The target was a MoaD/ThiS family protein from Thermoprotei: MTLIKFYGYYREKIGENSIEVRGAYTLQELLEKLKEELKEKKEILFEDGKLKRNILLAVNDDLVSLDNIAEVYISDKDTVSIMPLPSGG

The starting binder was a nanobody of 124 residues: QVQLQESGGGLVQAGGSLRLSCTVSGRTSGVLTMGWFRQAAGKGREFVAAMFLPLGTTYHTDSVKGRFTISKDSAKNTMYLQMNSLKPEDTAVYYCAHVDDVYTEIRPSEVDNWGQGTQVTVSS

In silico complex, binder last:
């Protein structure tokens, strides 16, 4: 299972520190499954079916462009981080 | 468990420079914000500087702005505090700090892991 961790605003609004997701091989597949897991809470992260543009997305410690998610492969040992931009930065 | 080890402290004359290092080991996922605090004798821990690691964005407290610079070497899992134009009031034990969340300025109560501290003494 791939671990998805939430931080800052997203952690607060979702009400969970993390969610585990199964059966995804790309980051795009993972995010589609996350959308299903979140149910009515999906609007916290998604707009018009796509991840909101102001989200910082990382696989382990490496930031990933939202334009490349179909090309990013993930494994059961990876952690995907969903973060807001730091305020005041 | 994240483990933090500071080094580079010592005795230096006013106007001098030191570079502190903080090496990170035992890392788990979610190390997002790291920083430096200092504690002068008889006082509480005071925020000095922080970095949000994913972007390299930094924040420095006003009293050190322009004199101190936080930086990192990702290849060595090491964070630095370059301290220039040191003053006697900079004398303190300096602590490396880790927070598993997104911050700019960090309060001591928000820190998840502390280093052991390294003494910096600035003589006049």
């Amino acid at each position: 299972m791939t671990l998805i961790k939430f931080y800052g605003y997203y952690r607060e609004k979702i009400g969970e520190n993390s969610i585990e997701v199964r059966g995804a091989y790309t980051l795009q597949e993972l995010l589609e499954k996350l959308k299903e897991e979140l149910k009515e809470k999906k609007e916290i992260l998604f707009e018009d079916g796509k991840l909101k543009r102001n989200i910082l997305l990382a696989v382990n410690d490496d930031l990933v462009s939202l334009d490349n998610i179909a090309e990013v492969y993930i494994s059961d040992k990876d952690t995907v981080s969903i973060m807001p931009l730091p305020s005041g930065g | 468990q994240v483990q933090l080890q500071e080094s580079g402290g010592g005795l230096v004359q006013a106007g001098g420079s030191l570079r502190l290092s903080c090496t990170v080991s035992g890392r788990t996922s979610g190390v997002l914000t790291m920083g430096w605090f200092r504690q002068a004798a008889g006082k509480g821990r005071e925020f000095v500087a922080a970095m949000f690691l994913p972007l390299g964005t930094t924040y420095h407290t006003d009293s050190v702005k322009g004199r101190f610079t936080i930086s990192k070497d990702s290849a060595k899992n090491t964070m630095y505090l370059q301290m220039n134009s040191l003053k006697p009031e900079d004398t303190a034990v300096y602590y490396c700090a880790h927070v598993d969340d997104v911050y700019t300025e960090i309060r001591p109560s928000e820190v998840d892991n502390w280093g052991q501290g390294t003494q910096v003494t600035v003589s006049s």

The site covered target strand residues Tyr7, Leu56 and Met83, loops carrying Asp61, Leu63 and Pro86, and the helix residue Arg11. In the binder, Leu32 of CDR1 lay against Tyr7 and Met83, CDR2 covered Leu56, Leu63, Met83 and Pro86, and Asp100 and Asp101 of CDR3 paired with target Lys5 and Arg11, respectively. Numbering is sequential along each chain and follows no antibody scheme. All structures and binding effects came from computation rather than measurement.

The first variant combined Gly30Leu, Asp100Asn and Asp101Tyr, and it greatly underperformed the starting design in silico. Binder Gly30 had only grazed target Tyr7, but both aspartates had formed salt bridges, and Asp101 had also hydrogen-bonded to the backbone of target Gly8. The variant could not be placed reliably, perhaps because it removed both negative charges facing a basic patch.

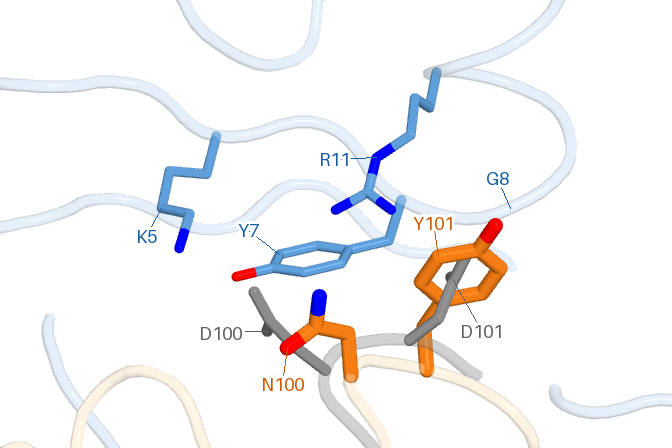
Asp101Tyr and Asp100Asn are laid onto the earlier pose near target Lys5, Gly8 and Arg11, with old side chains gray, new ones orange and target residues blue. Dashes in these pictures mark polar contacts in a single prediction; the text follows the consensus of the predictions, so the two can differ.

With Gly30Tyr, Phe52Trp and Pro54Leu, the modelled interface improved. Binder Tyr30 rested against target Asp61 and made a backbone hydrogen bond to it. Trp52 kept the partners of the smaller ring, while Leu54 reached target Asp61 and Met83 as well as Leu63, which proline had touched. The pose shifted, and binder Val31 replaced Leu32 against Tyr7 and Met83. Larger side chains probably covered the surface more fully, though no single substitution could be credited. This variant became the parent sequence.

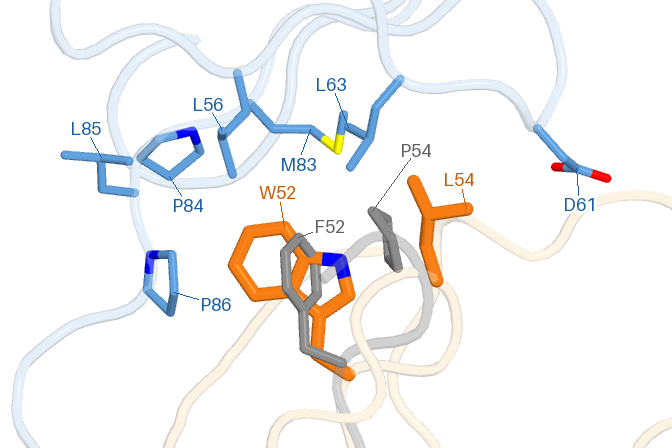
Phe52Trp and Pro54Leu are shown with target Leu56, Asp61, Leu63, Met83 and Pro86.

Pairing Thr57Val with Asp101Tyr was predicted to be very harmful. Binder Thr57 had scarcely reached target Pro86, whereas Asp101 had engaged both Gly8 and Arg11. No dependable pose emerged, and exchanging that compact carboxylate for a bulky neutral ring seemed the likelier cause.

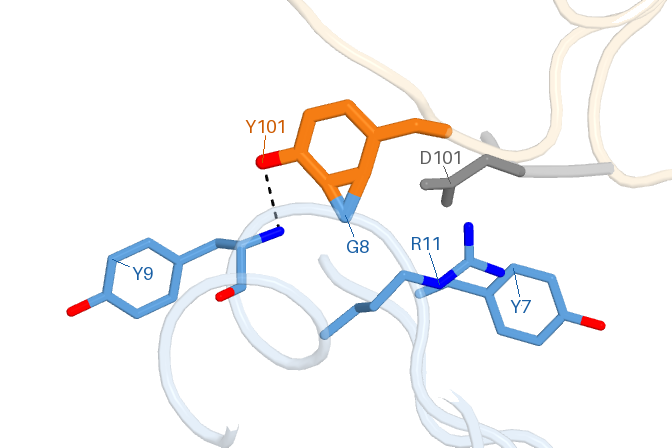
Asp101Tyr is shown beside target Tyr7, Gly8, Tyr9 and Arg11.

Predicted affinity decreased sharply with Asp100Glu and Asp101Glu. The binder's aspartates had bridged to target Lys5 and Arg11, and glutamate preserved their charge while adding a methylene to each. The binding mode nevertheless became uncertain, suggesting that the placement of the carboxylates mattered as well as their charge.

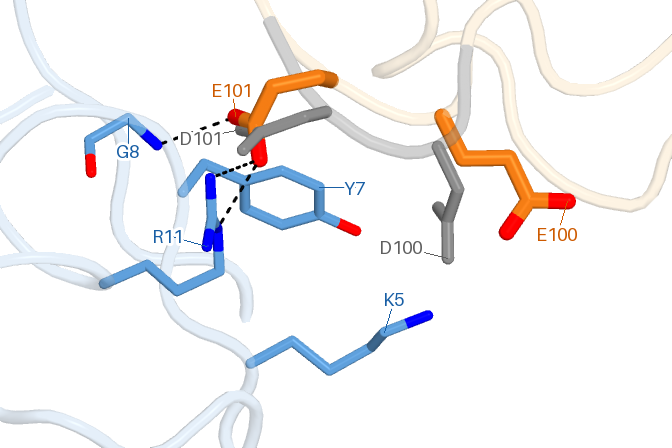
Asp100Glu and Asp101Glu appear with target Lys5, Tyr7, Gly8 and Arg11.

The CDR2 substitutions Leu55Ile and Thr57Tyr together outperformed the parent sequence in silico. Binder Ile55 retained target Leu63 and Pro86 and added Leu56, while Tyr57 turned a marginal contact with Pro86 into steady packing. Binder Trp52 moved from Met83 toward Pro84 and Leu85. Aromatic rings stack well on proline, which may have helped outweigh the lost salt bridge between binder Asp100 and target Lys5. Both substitutions were carried forward.

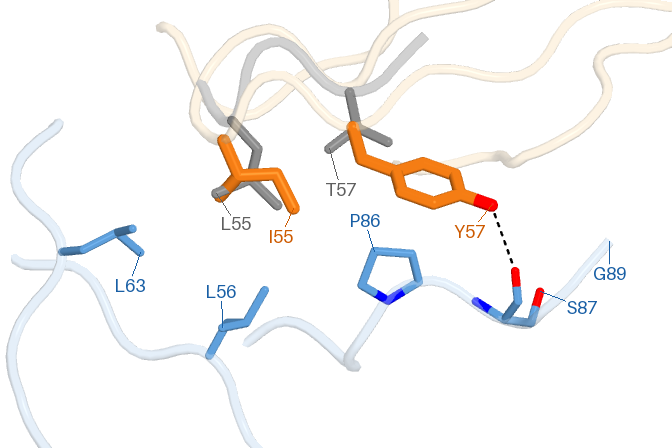
Leu55Ile and Thr57Tyr are drawn with target Leu56, Leu63 and Pro86.

A variant carrying Trp52Phe and Tyr57Val was far inferior by the score. Binder Phe52 touched target Met83 and Pro86 instead of spanning Pro84 through Pro86, and Val57 had no lasting partner. Shrinking both side chains apparently left this proline-rich stretch less well covered.

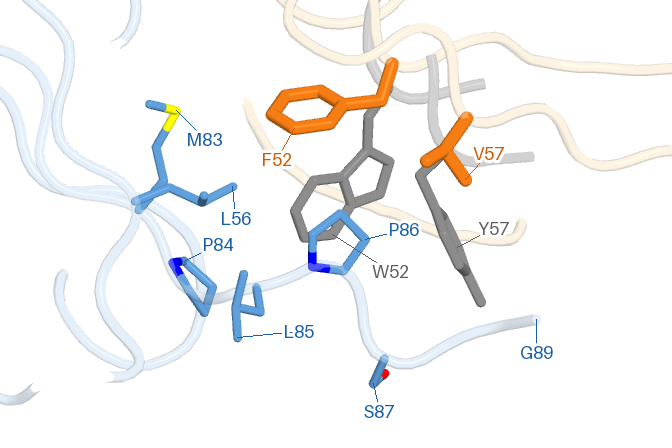
Trp52Phe and Tyr57Val appear alongside target Leu56 and Met83 through Ser87.

The modelled interface deteriorated markedly with Tyr57His, Tyr59Phe and Asp101Glu. Binder His57 still met target Pro86, but Phe59 lost the tyrosine's contact with Gly89. Glu101 kept the Gly8 hydrogen bond and Arg11 salt bridge, although it no longer packed against the arginine, and binder Trp52 left Pro84 and Leu85. Glutamate could therefore reach the polar partners, and the cost may have been spread over several changes in packing.

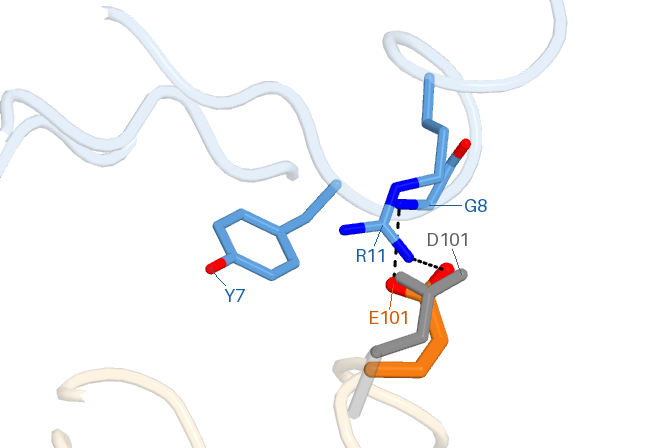
Asp101Glu is shown with target Tyr7, Gly8 and Arg11.

Leu54Ile with Val102Ala underperformed by a wide margin in silico. Binder position 54 exchanged target Asp61 for Met83, while alanine at 102 in CDR3 kept Pro84 but lost Tyr7. Reduced hydrophobic cover on Tyr7 and altered branching at 54 were both plausible costs, which the returning salt bridge to target Lys5 did not offset.

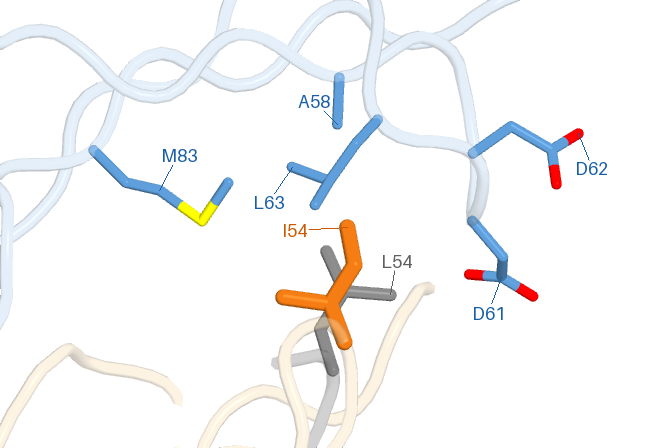
Leu54Ile is drawn among target Ala58, Asp61, Leu63 and Met83.

Tyr103Lys and Arg107Gly, both in CDR3, were jointly predicted to be helpful. Neither original residue had held a steady contact; afterward, Lys103 only brushed target Glu12 and Gly107 still had no partner. Elsewhere, binder Leu54 and Val102 gained target Met83, with Val102 giving up Pro84. Attraction to Glu12 or a change in loop shape was possible, but the contacts did not clearly explain the gain. The pair joined the parent sequence.

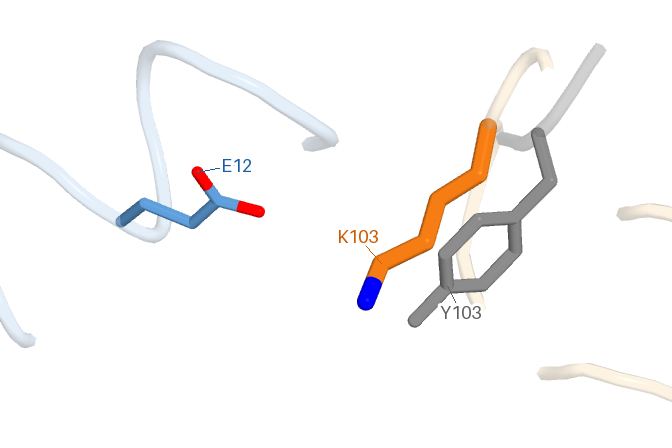
Tyr103Lys is shown near target Glu12.

Combining Val31Ala, Leu54Phe and Lys103Arg caused a large decrease in predicted affinity. Binder Phe54 added target Ala58 and Asp62, but Ala31 lost Ser81, Arg103 had no stable partner, and Tyr30 lost its backbone hydrogen bond to Asp61. The wider reach of the ring may have come at the expense of the neighboring CDR1.

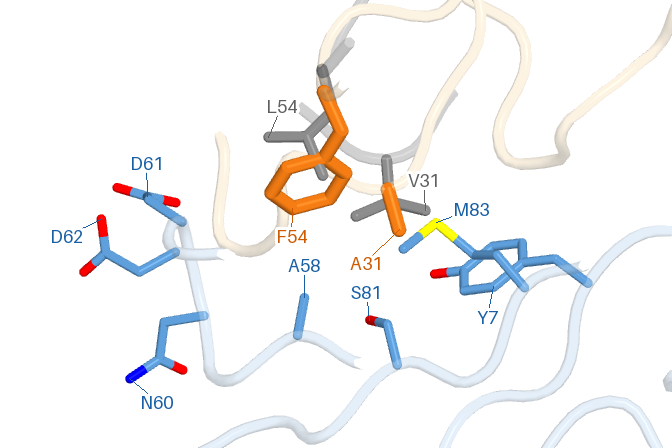
Leu54Phe and Val31Ala appear with target Tyr7, Ala58, Asp61, Ser81 and Met83.

Ser29Glu with Asp101Ile was much inferior to the parent sequence by the score. Binder Ser29 had hydrogen-bonded to target Asp61, where glutamate risked charge repulsion, and isoleucine could not reproduce the polar bonds of Asp101 to Gly8 and Arg11. Either change could have explained why no credible pose was found.

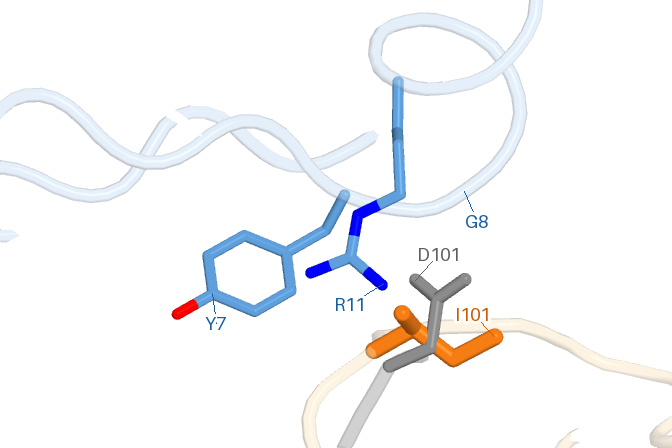
Asp101Ile is drawn beside target Tyr7, Gly8 and Arg11.

The reversions Tyr30Gly and Tyr57Thr were predicted to be strongly harmful together. Binder Gly30 preserved the backbone hydrogen bond to target Asp61 but lost the packing there. Thr57 still touched Pro86, while binder Thr104 no longer did. This suggested that ring surface at one or both positions contributed more than the surviving contacts could supply.

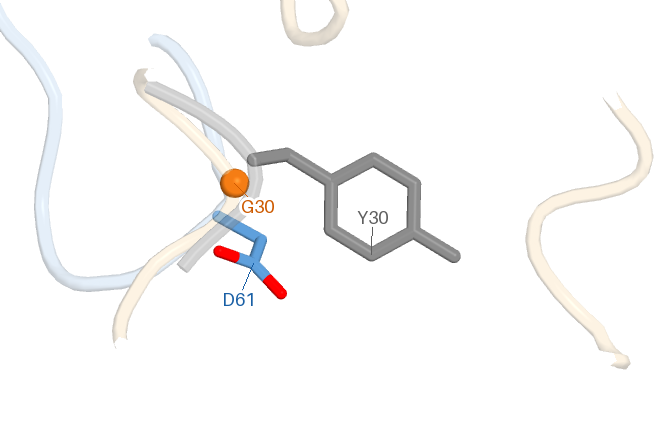
Tyr30Gly is shown with target Asp61.

After Tyr30Ile and Leu54Tyr, the modelled interface deteriorated severely. Binder Tyr54 gained a hydrogen bond to the backbone of target Asn60, but Ile30 made only glancing contacts and lost the bond to Asp61. Binder Val31 also came away from Tyr7 and Met83. As with phenylalanine, a ring at 54 accompanied a looser CDR1, although that loop had itself been changed in both cases.

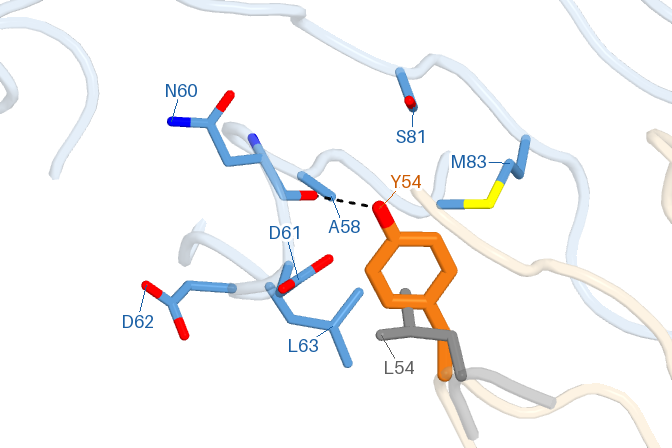
Leu54Tyr appears among target Ala58, Asn60, Asp61, Leu63 and Met83.

The variant with Trp52Phe and Tyr57Thr substantially underperformed in silico. Both binder positions still met target Pro86, but Phe52 lacked the indole's contacts with Pro84 and Leu85. With no contacts changing elsewhere, the smaller packing surface was the likely reason.

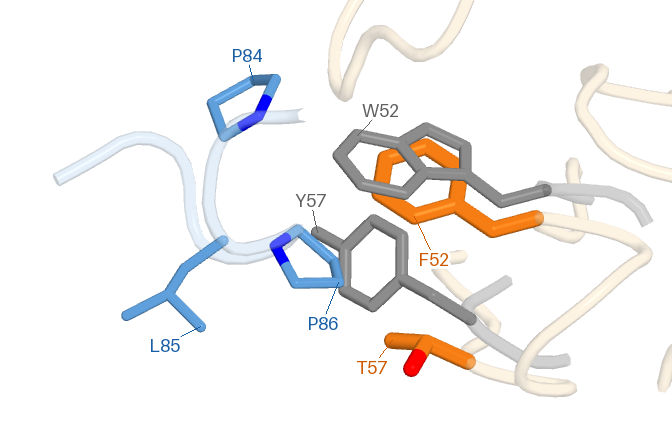
Trp52Phe and Tyr57Thr are shown against target Pro84, Leu85 and Pro86.

Predicted affinity decreased steeply with Trp52Asn and Tyr57Gln. Binder Gln57 stayed on target Pro86, but Asn52 made no sustained contact. The pose shifted, breaking the hydrogen bond from binder Tyr30 to Asp61 and separating binder Thr104 from Pro86. Polar amides seemed poor replacements for aromatic rings on this nonpolar stretch.

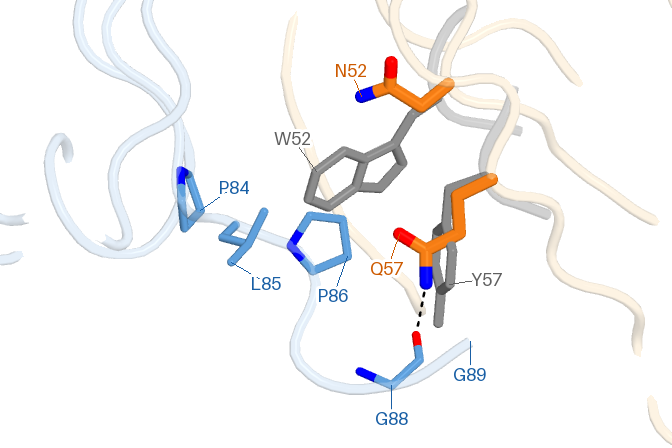
Trp52Asn and Tyr57Gln appear with target Pro84, Leu85, Pro86, Gly88 and Gly89.

Tyr30Gly, Trp52Phe and Tyr57Gln gave a variant that was far inferior by the score. Binder Gly30 hardly reached target Asp61, Phe52 traded Pro84 and Leu85 for Leu56 and Met83, and Gln57 remained on Pro86. New packing by binder Val102 and Thr104 apparently could not compensate for the lost aromatic bulk.

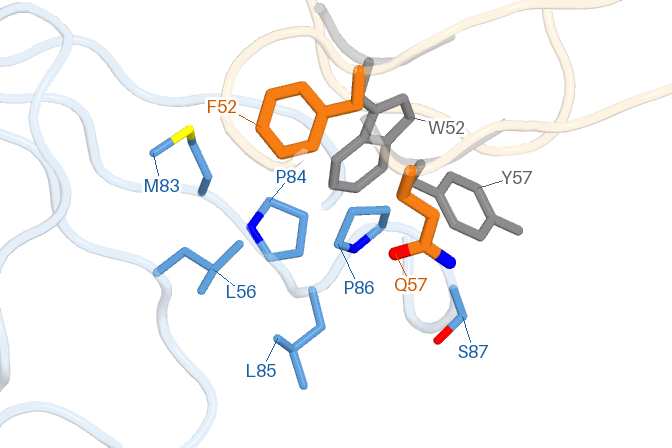
Trp52Phe and Tyr57Gln are drawn with target Leu56 and Met83 through Ser87.

The best design, far superior to the start by the score and with a confidently predicted interface, carried Gly30Tyr, Phe52Trp, Pro54Leu, Leu55Ile, Thr57Tyr, Tyr103Lys and Arg107Gly: QVQLQESGGGLVQAGGSLRLSCTVSGRTSYVLTMGWFRQAAGKGREFVAAMWLLIGYTYHTDSVKGRFTISKDSAKNTMYLQMNSLKPEDTAVYYCAHVDDVKTEIGPSEVDNWGQGTQVTVSS

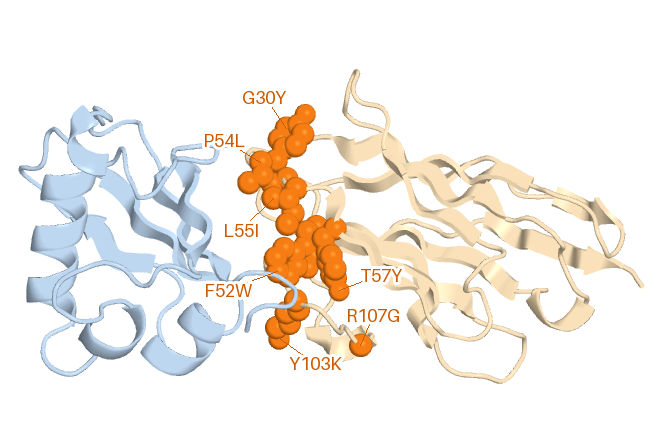
The whole final complex is shown with the target pale blue, the binder pale orange and side chains that differ from the start as orange spheres.

The predictions favored a binder with broad nonpolar packing flanked by polar anchors. Large aromatics, Trp52 and Tyr57, covered the target's Pro84 to Pro86 stretch, while aliphatic Val31, Leu54, Ile55 and Val102 together covered Tyr7, Leu63 and Met83. Binder Ser29 and Tyr30 held target Asp61, and the short acidic Asp101 engaged Gly8 and Arg11, whereas the salt bridge to Lys5 appeared dispensable. Lys103 and Gly107 were favored as a pair despite little direct contact.

The predictions disfavored every variant that replaced binder Asp101, even with glutamate. They also argued against smaller side chains at 30, 52 and 57, alanine at 31 or 102, and isoleucine or an aromatic ring at 54. Because substitutions always came in groups, these preferences were firmer for the combinations than for any one position.